# Nanobody replacements against a Paragonimus sulfur carrier

The target is the sulfur carrier subunit of molybdopterin synthase from Paragonimus, possibly a single domain of it. The site is a mostly helical surface that mixes acidic, basic and hydrophobic side chains, and the binder is a 113-residue nanobody. All structures and binding outcomes here are computed, not measured.

Target sequence: MRELHQIKALFFGESKEIVGTSCGIIDLPAECTVRQLLDSIFDKFPKLLPLRGSLLLALDRKLIDLSDYTALYHLTSSSELAVLPPFSGG

Starting nanobody: QVQLQESGGGLVQAGGSLRLSCAASGNTEFFPTMGWYRQAPGKEREFVAAINSEGNTVYADSVKGRFTISRDNAKNTVYLQMNSLKPEDTAVYYCASSTEEYWGQGTQVTVSS

Predicted structure:
């Protein structure tokens, strides 16, 4: 079982309103796929699921291709995950 | 690799009830959250309900109070109990993982007035 890191999640706009805070913590492995990242976000913050089809994620200010479920990302304790709302409503 | 299979759809009169099932097979250790979606003819797919690993639930406003999502982790199965059905609930219902990576083939629900 891989070691988990506490990763800062930042919530903006509608995602912030739904979650009720601008910042949270998600436990993620230091090496994680897009699948693991999405699964962990929605397990911790299930109220975000209605936005799933239009929600955007950025790791350290770089957008993640959420359609590439096997893509691997390397996280450190200083990594930040931004949870961005849909641009045109959703 | 994961396979999702919906069942339990059918034709029902308005005010009636149906119970949908979604059975997952394959490697399901990565399915902490499962959801139900639906798509009516000529409309975009919409969120219906979801349930996380701890049993916490989320519902679309249009179904809140009428639909109940539940899960049986021993069977890797998620259920959608649909009560007080309306013609507007007519759609193909899909179950999906929270990542939207895995989708079932869908089950038709038709509610006659």
């Amino acid at each position: 079982m891989r070691e988990l890191h506490q990763i800062k999640a930042l919530f903006f706009g509608e995602s912030k309103e739904i979650v009720g805070t601008s910042c949270g913590i998600i436990d993620l492995p230091a090496e994680c796929t897009v699948r693991q990242l999405l699964d962990s976000i929605f397990d911790k913050f299930p109220k975000l699921l209605p936005l799933r089809g239009s929600l955007l994620l950025a790791l350290d200010r770089k957008l993640i291709d959420l359609s590439d479920y096997t893509a691997l990302y390397h996280l450190t304790s200083s990594s930040e995950l931004a949870v961005l709302p849909p641009f045109s409503g959703g | 690799q994961v396979q999702l299979q919906e069942s339990g759809g059918g034709l029902v009169q308005a005010g009636g009830s149906l119970r949908l099932s979604c059975a997952a097979s394959g490697n399901t250790e990565f399915f902490p959250t499962m959801g139900w979606y639906r798509q009516a003819p000529g409309k975009e797919r919409e969120f219906v309900a979801a349930i996380n690993s701890e049993g916490n639930t989320v519902y679309a406003d249009s179904v809140k109070g009428r639909f109940t999502i539940s899960r049986d982790n021993a069977k890797n199965t998620v259920y959608l109990q649909m009560n007080s059905l309306k013609p507007e609930d007519t759609a193909v219902y899909y179950c999906a993982s929270s990542t939207e990576e895995y989708w079932g083939q869908g089950t038709q629900v038709t509610v006659s007035s």

Residues are numbered sequentially along each chain, with no antibody scheme. At the start, the binder's CDR1 lies against target D39 and D43, and CDR2 covers target D43, P46, K47 and L49. CDR3 runs across target R35, L38, F42, R52 and Y69, while framework residues Y37 and F47 meet target R52, L49 and P50. Each design is built on the running best, initially the starting nanobody, and every replacement is in the binder.

## CDR3 and CDR1 along the charged helix

Relative to the running best, E101F in CDR3 is predicted to weaken the association with the target. E101 forms a salt bridge with target R35, rests against target Y69 and hydrogen-bonds to it through the backbone. The variant cannot be placed reliably, so its contacts are unknown, but phenylalanine has no charge to offer R35.

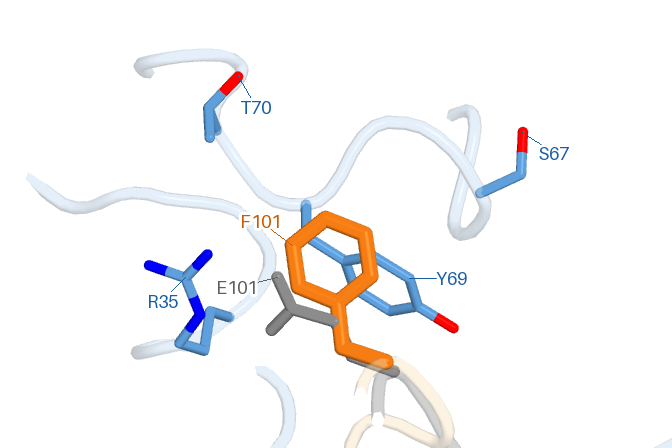
E101F laid onto the earlier design's pose near target R35 and Y69, with the old side chain gray, the new one orange and target residues blue. Only one of the repeated predictions is pictured each time, with dashes for its possible hydrogen bonds; the text follows the consensus of the predictions, so the two can differ.

P32R in CDR1, compared with the running best, produces tighter predicted binding. Proline only rests against target D39 and D43. Arginine forms salt bridges with both, hydrogen-bonds to target S40 and adds a backbone hydrogen bond to D39. Binder S98 gives up hydrogen bonds to target D39 and R52, but placing a positive charge between the aspartates appears to outweigh that. P32R is carried forward.

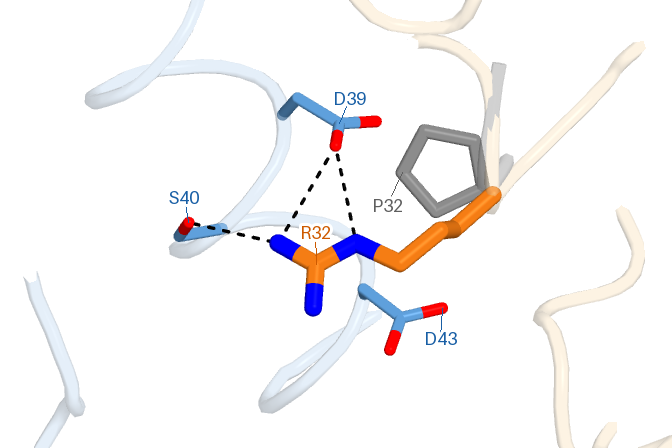
P32R with target D39, S40 and D43.

## The three loops around target F42 and Y69

If F30R and S98V were made together, binding would be expected to suffer badly. F30 in CDR1 only grazes target D39, while S98 in CDR3 sits against target F42 and L49. No dependable pose emerges. A branched valine may crowd that spot, but its effect cannot be separated from the arginine's.

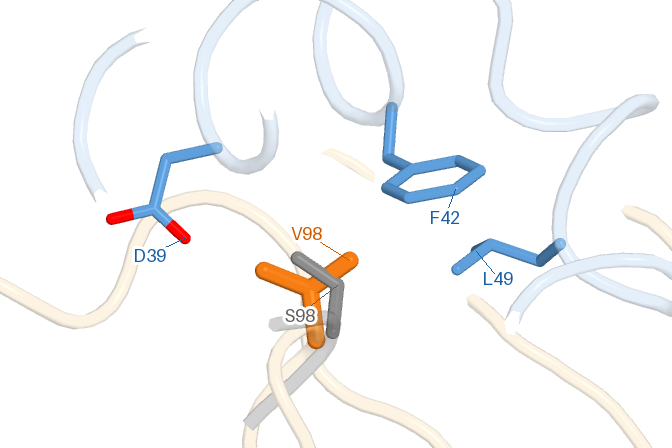
S98V with target D39, F42 and L49.

Evaluating N52Y with E100D suggests much poorer predicted binding. N52 in CDR2 hydrogen-bonds to the backbone of target D43 and lies against D43 and P46. E100 in CDR3 leans on target R52 and makes a backbone hydrogen bond to target Y69. The variant's placement is uncertain, and either the bulky ring or the shorter acid could be responsible.

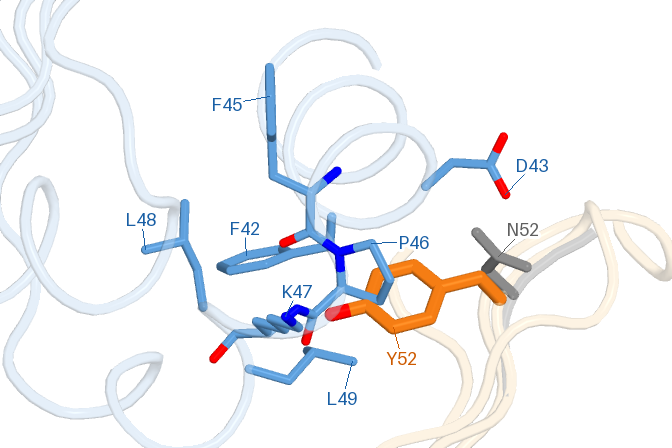
N52Y laid onto the earlier design's pose, near target F42, D43, P46 and L49.

The modeled complex suggests that E101I loosens binding. Isoleucine still touches target R35 and Y69, but the salt bridge and the backbone hydrogen bond are gone. With phenylalanine also faring worse here, the likely lesson is that hydrophobic contact does not substitute for the charge pair.

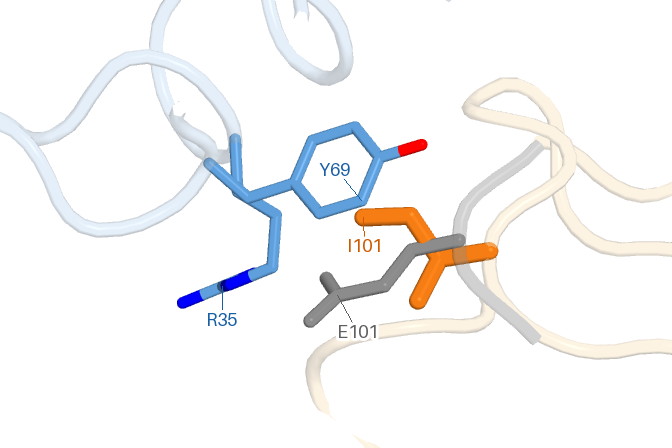
E101I with target R35 and Y69.

Relative to the running best, S98N weakens the computed association. Asparagine keeps the contact with target F42, loses target L49, and gains hydrogen bonds to target D39 and, through its backbone, target R52. However, binder E100 and E101 lose their backbone hydrogen bonds to target Y69. The larger side chain may gain its local bonds by shifting the rest of the loop.

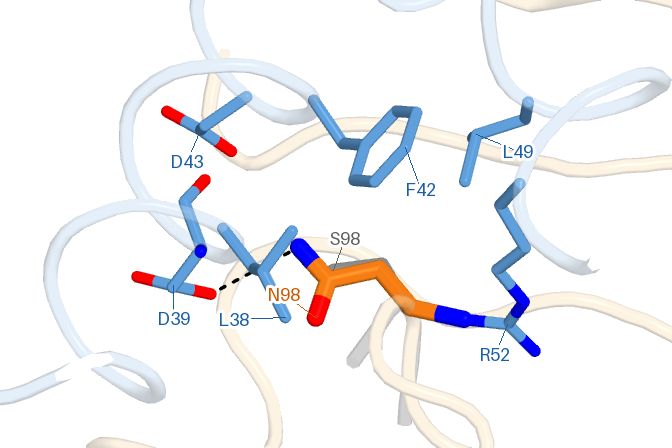
S98N with target D39, F42, L49 and R52.

## CDR1 opposite target D39 and D43

R32Y, compared with the running best, gives looser predicted binding. Tyrosine lies against target D39 and D43 without arginine's salt bridges or its hydrogen bonds to D39 and S40. Neighboring binder T33 picks up hydrogen bonds to target F42 and D43, which apparently do not make up for the missing charge.

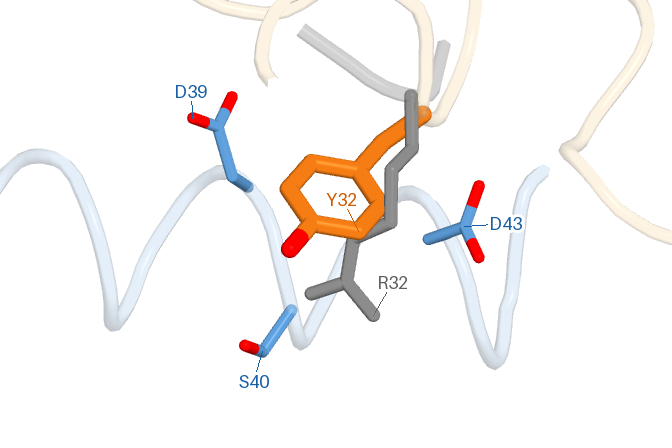
R32Y with target D39, S40 and D43.

If R32L were made, binding would be expected to fall sharply. Leucine's side chain can neither pair with the target aspartates nor hydrogen-bond to target S40, and the complex has no trustworthy pose. Proline, tyrosine and leucine all trail arginine, which points to a preference for positive charge. R32 stays.

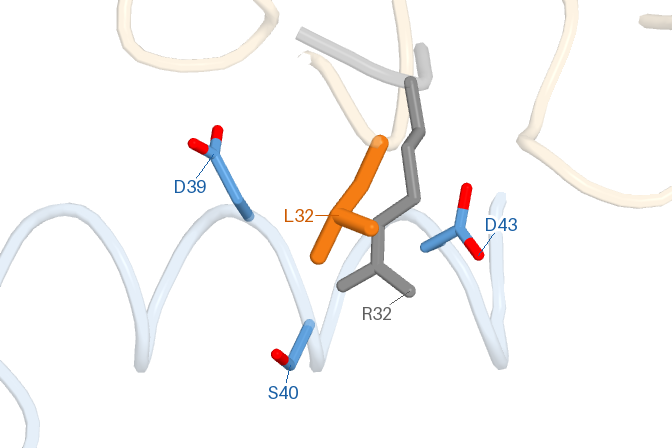
R32L with target D39, S40 and D43.

## CDR3 and CDR1 near target R35 and D39

Evaluating Y102L in CDR3 points to poorer predicted binding. Tyrosine only brushes target R35, and leucine makes no lasting contact. So small a direct change explains little. Binder F47 and S98 also lose touch with target L49, and binder V58 with target P50, so the effect may be indirect.

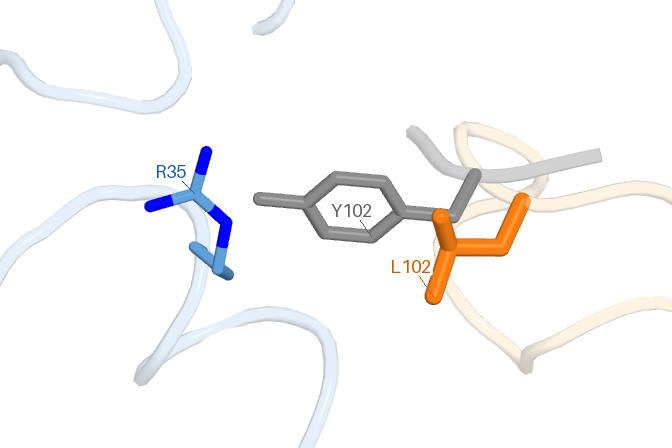
Y102L with target R35.

The modeled complex suggests that T99S in CDR3 tightens binding. Threonine touches target L38, D39 and Y69, with backbone hydrogen bonds to target R52 and Y69. Serine keeps only the L38 contact and the R52 bond. Binder E101 settles against target R35 but loses its backbone bond to Y69. Dropping a methyl group may ease a tight fit, though the contacts do not clearly account for the gain. T99S joins P32R in the running best.

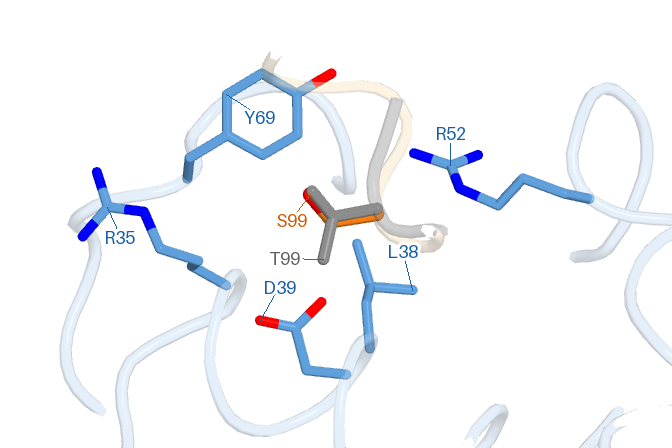
T99S with target L38, D39, R52 and Y69.

Relative to the running best, F30I with Y102W leaves the predicted association about the same. Isoleucine rests on target R35 as F30 now does, and tryptophan skims R35 as tyrosine does. Both positions seem to tolerate these hydrophobic substitutes, although opposing effects could cancel. Neither is kept.

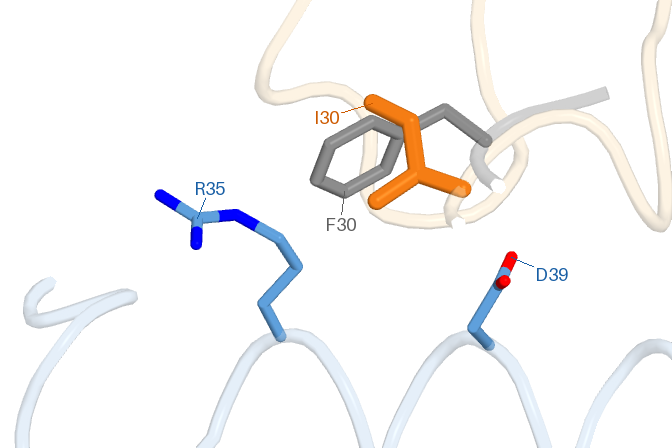
F30I with target R35 and D39.

S98Q, compared with the running best, produces far looser predicted binding. In this background, serine hydrogen-bonds to target D39 while fitting against target F42 and L49. The glutamine variant has no reliable placement. Together with the asparagine result, this suggests little room for a longer side chain, even a polar one.

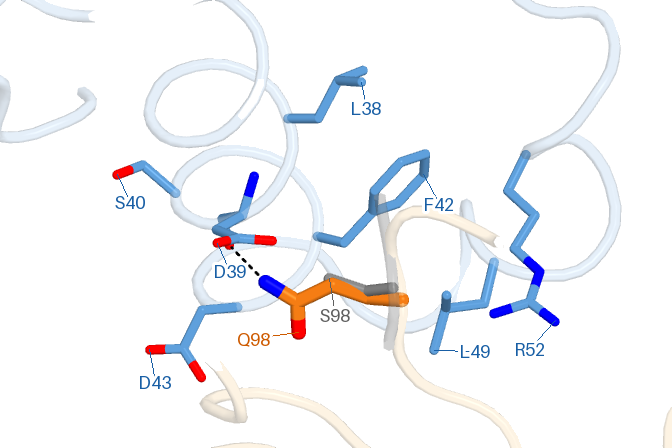
S98Q with target D39, F42, D43 and L49.

If T33I were made in CDR1, binding would be expected to weaken. Threonine touches target F42 and hydrogen-bonds to target D43. Isoleucine spreads across D39, F42, D43 and L49 but has no hydroxyl for that bond. Binder S98 also loses contact with F42 and L49, so the extra bulk may displace a neighbor.

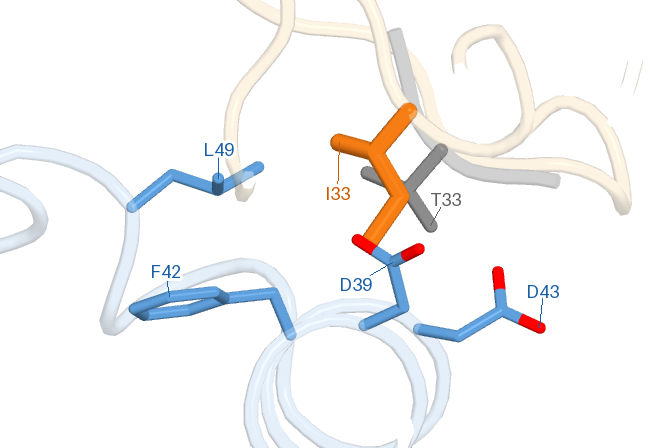
T33I with target D39, F42, D43 and L49.

## CDR3 from target R35 to R52

Evaluating E101V with Y102T suggests much poorer predicted binding. Valine loses glutamate's salt bridge and its contact with target R35, and only skims target R52 and Y69. Threonine loses tyrosine's faint contact with R35. The result agrees with the other uncharged residues at 101, but the share of each replacement is unknown.

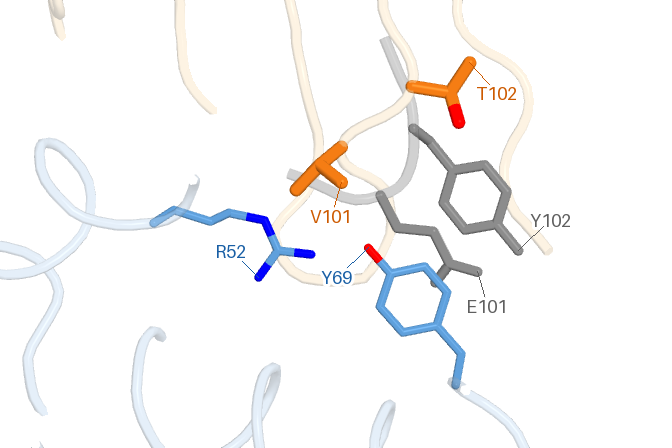
E101V and Y102T near target R52 and Y69, with the old binder laid onto the new pose.

The modeled complex suggests that S98N, now beside S99, greatly loosens binding. Asparagine keeps the hydrogen bond to target D39 and the contact with target F42, and adds a backbone bond to target R52. It again loses target L49, and binder E101 no longer rests against target R35. These changes do not explain why the penalty is larger this time, but both backgrounds favor serine.

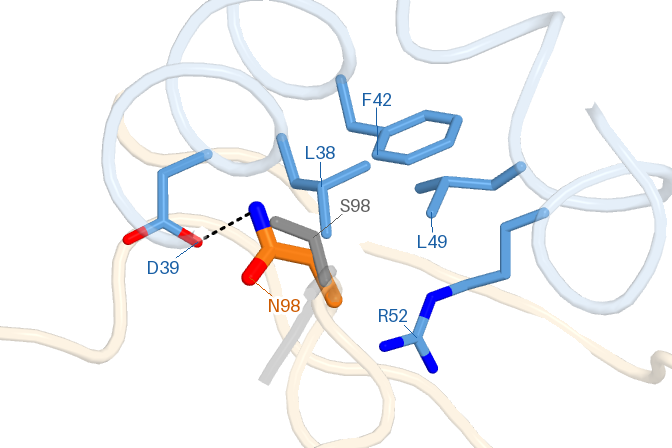
S98N with target L38, D39, F42, L49 and R52.

Relative to the running best, S99F with Y102F is predicted to weaken the association greatly. S99 touches target L38 and makes a backbone bond to target R52. F99 loses that bond and spreads over L38, D39, F42, L49 and R52, while F102 loses the light touch on target R35. Binder R32 and T33 lose hydrogen bonds to target S40 and D43, respectively. The ring at 99 may pry CDR1 out of position, though it is not tested alone.

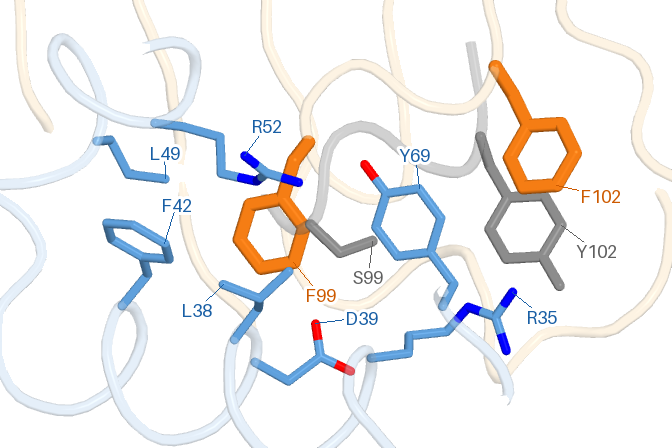
S99F and Y102F with target R35, L38, F42, L49 and R52.

## CDR2, CDR1 and CDR3 across the site

N52S in CDR2, compared with the running best, gives looser predicted binding. Serine keeps the contact with target P46 but loses both the contact with target D43 and the hydrogen bond to its backbone. It is probably too short to reach as asparagine's amide does.

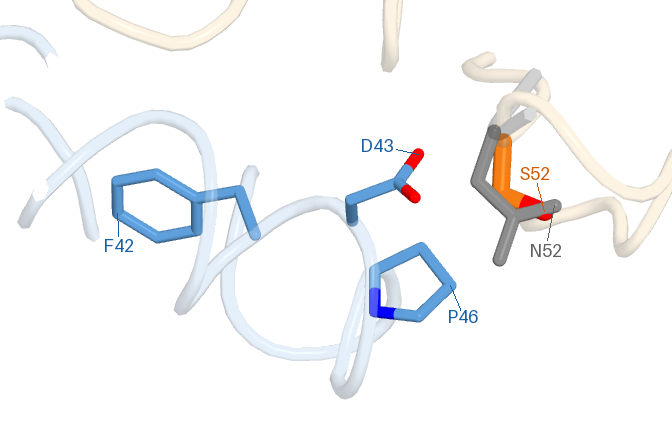
N52S with target F42, D43 and P46.

If T28L and E100G were made together, binding would be expected to improve. Neither threonine nor leucine at CDR1 position 28 holds a steady target contact. Glycine gives up E100's contact with target R52 but keeps the backbone bond to target Y69, and binder S99 loses its backbone bond to R52. In CDR1, E29 gains a salt bridge with target R2, while F30 and R32 settle against target D39. Glycine's flexibility or a reshaped CDR1 could lie behind this, and neither replacement can be credited alone. Both are carried forward.

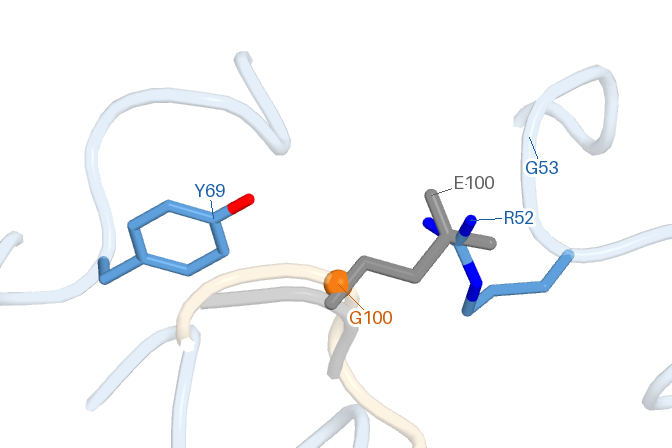
E100G with target R52, G53 and Y69.

Evaluating S97N with E101M in CDR3 suggests poorer predicted binding. Position 97 trades a faint contact with target R52 for one with target D39. Methionine lies against target R35 and Y69, as glutamate does, but forms no salt bridge. Binder E29 switches from target R2 to R35, and binder F30 leaves target Q36 and D39. The lost charge at 101 is a plausible cause, although S97N may contribute.

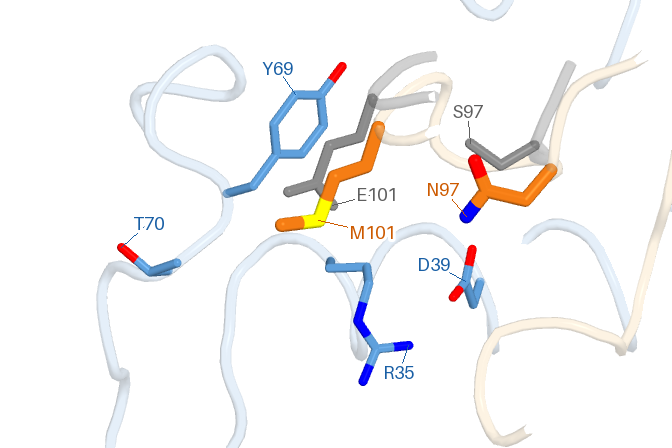
E101M and S97N with target R35, D39 and Y69.

## The resulting interface

The best design overall carries T28L, P32R, T99S and E100G. It is predicted to bind far better than the starting nanobody, with moderate confidence in the modeled interface.

Final nanobody: QVQLQESGGGLVQAGGSLRLSCAASGNLEFFRTMGWYRQAPGKEREFVAAINSEGNTVYADSVKGRFTISRDNAKNTVYLQMNSLKPEDTAVYYCASSSGEYWGQGTQVTVSS

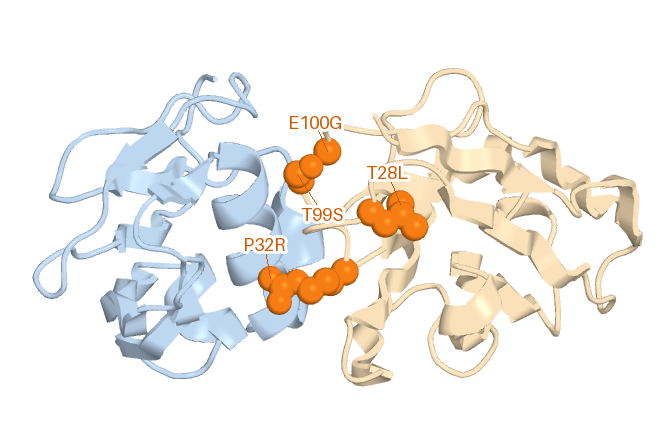
The whole final complex, with the target pale blue, the binder pale orange and the side chains that differ from the start as orange spheres.

## What this target wants from a binder

The predictions favor matched charges along the helix: arginine at binder position 32 for target D39 and D43, and glutamate at 101 for target R35. Around target D43 they favor hydrogen-bonding side chains of the right reach, threonine at 33 and asparagine at 52.

In the middle of CDR3 they favor small residues, with serine at 98 against target F42 and serine at 99 against target L38. Glycine at 100 keeps a backbone bond to target Y69, though it is favored only in combination with L28.

Binder E29, Y37, F47, S53 and V58 are never varied, so their preferences are unknown. In the final model E29 pairs with target R2, Y37 and S53 hydrogen-bond to target R52 and D43 respectively, and F47 and V58 cover the stretch from target P46 to P50.

The predictions argue against uncharged side chains at 32 or 101, a hydrophobic one at 33, a shorter one at 52, added bulk at 98 and probably 99, and leucine at 102. A side chain that touches more of this target often fares worse when it costs a salt bridge or hydrogen bond nearby.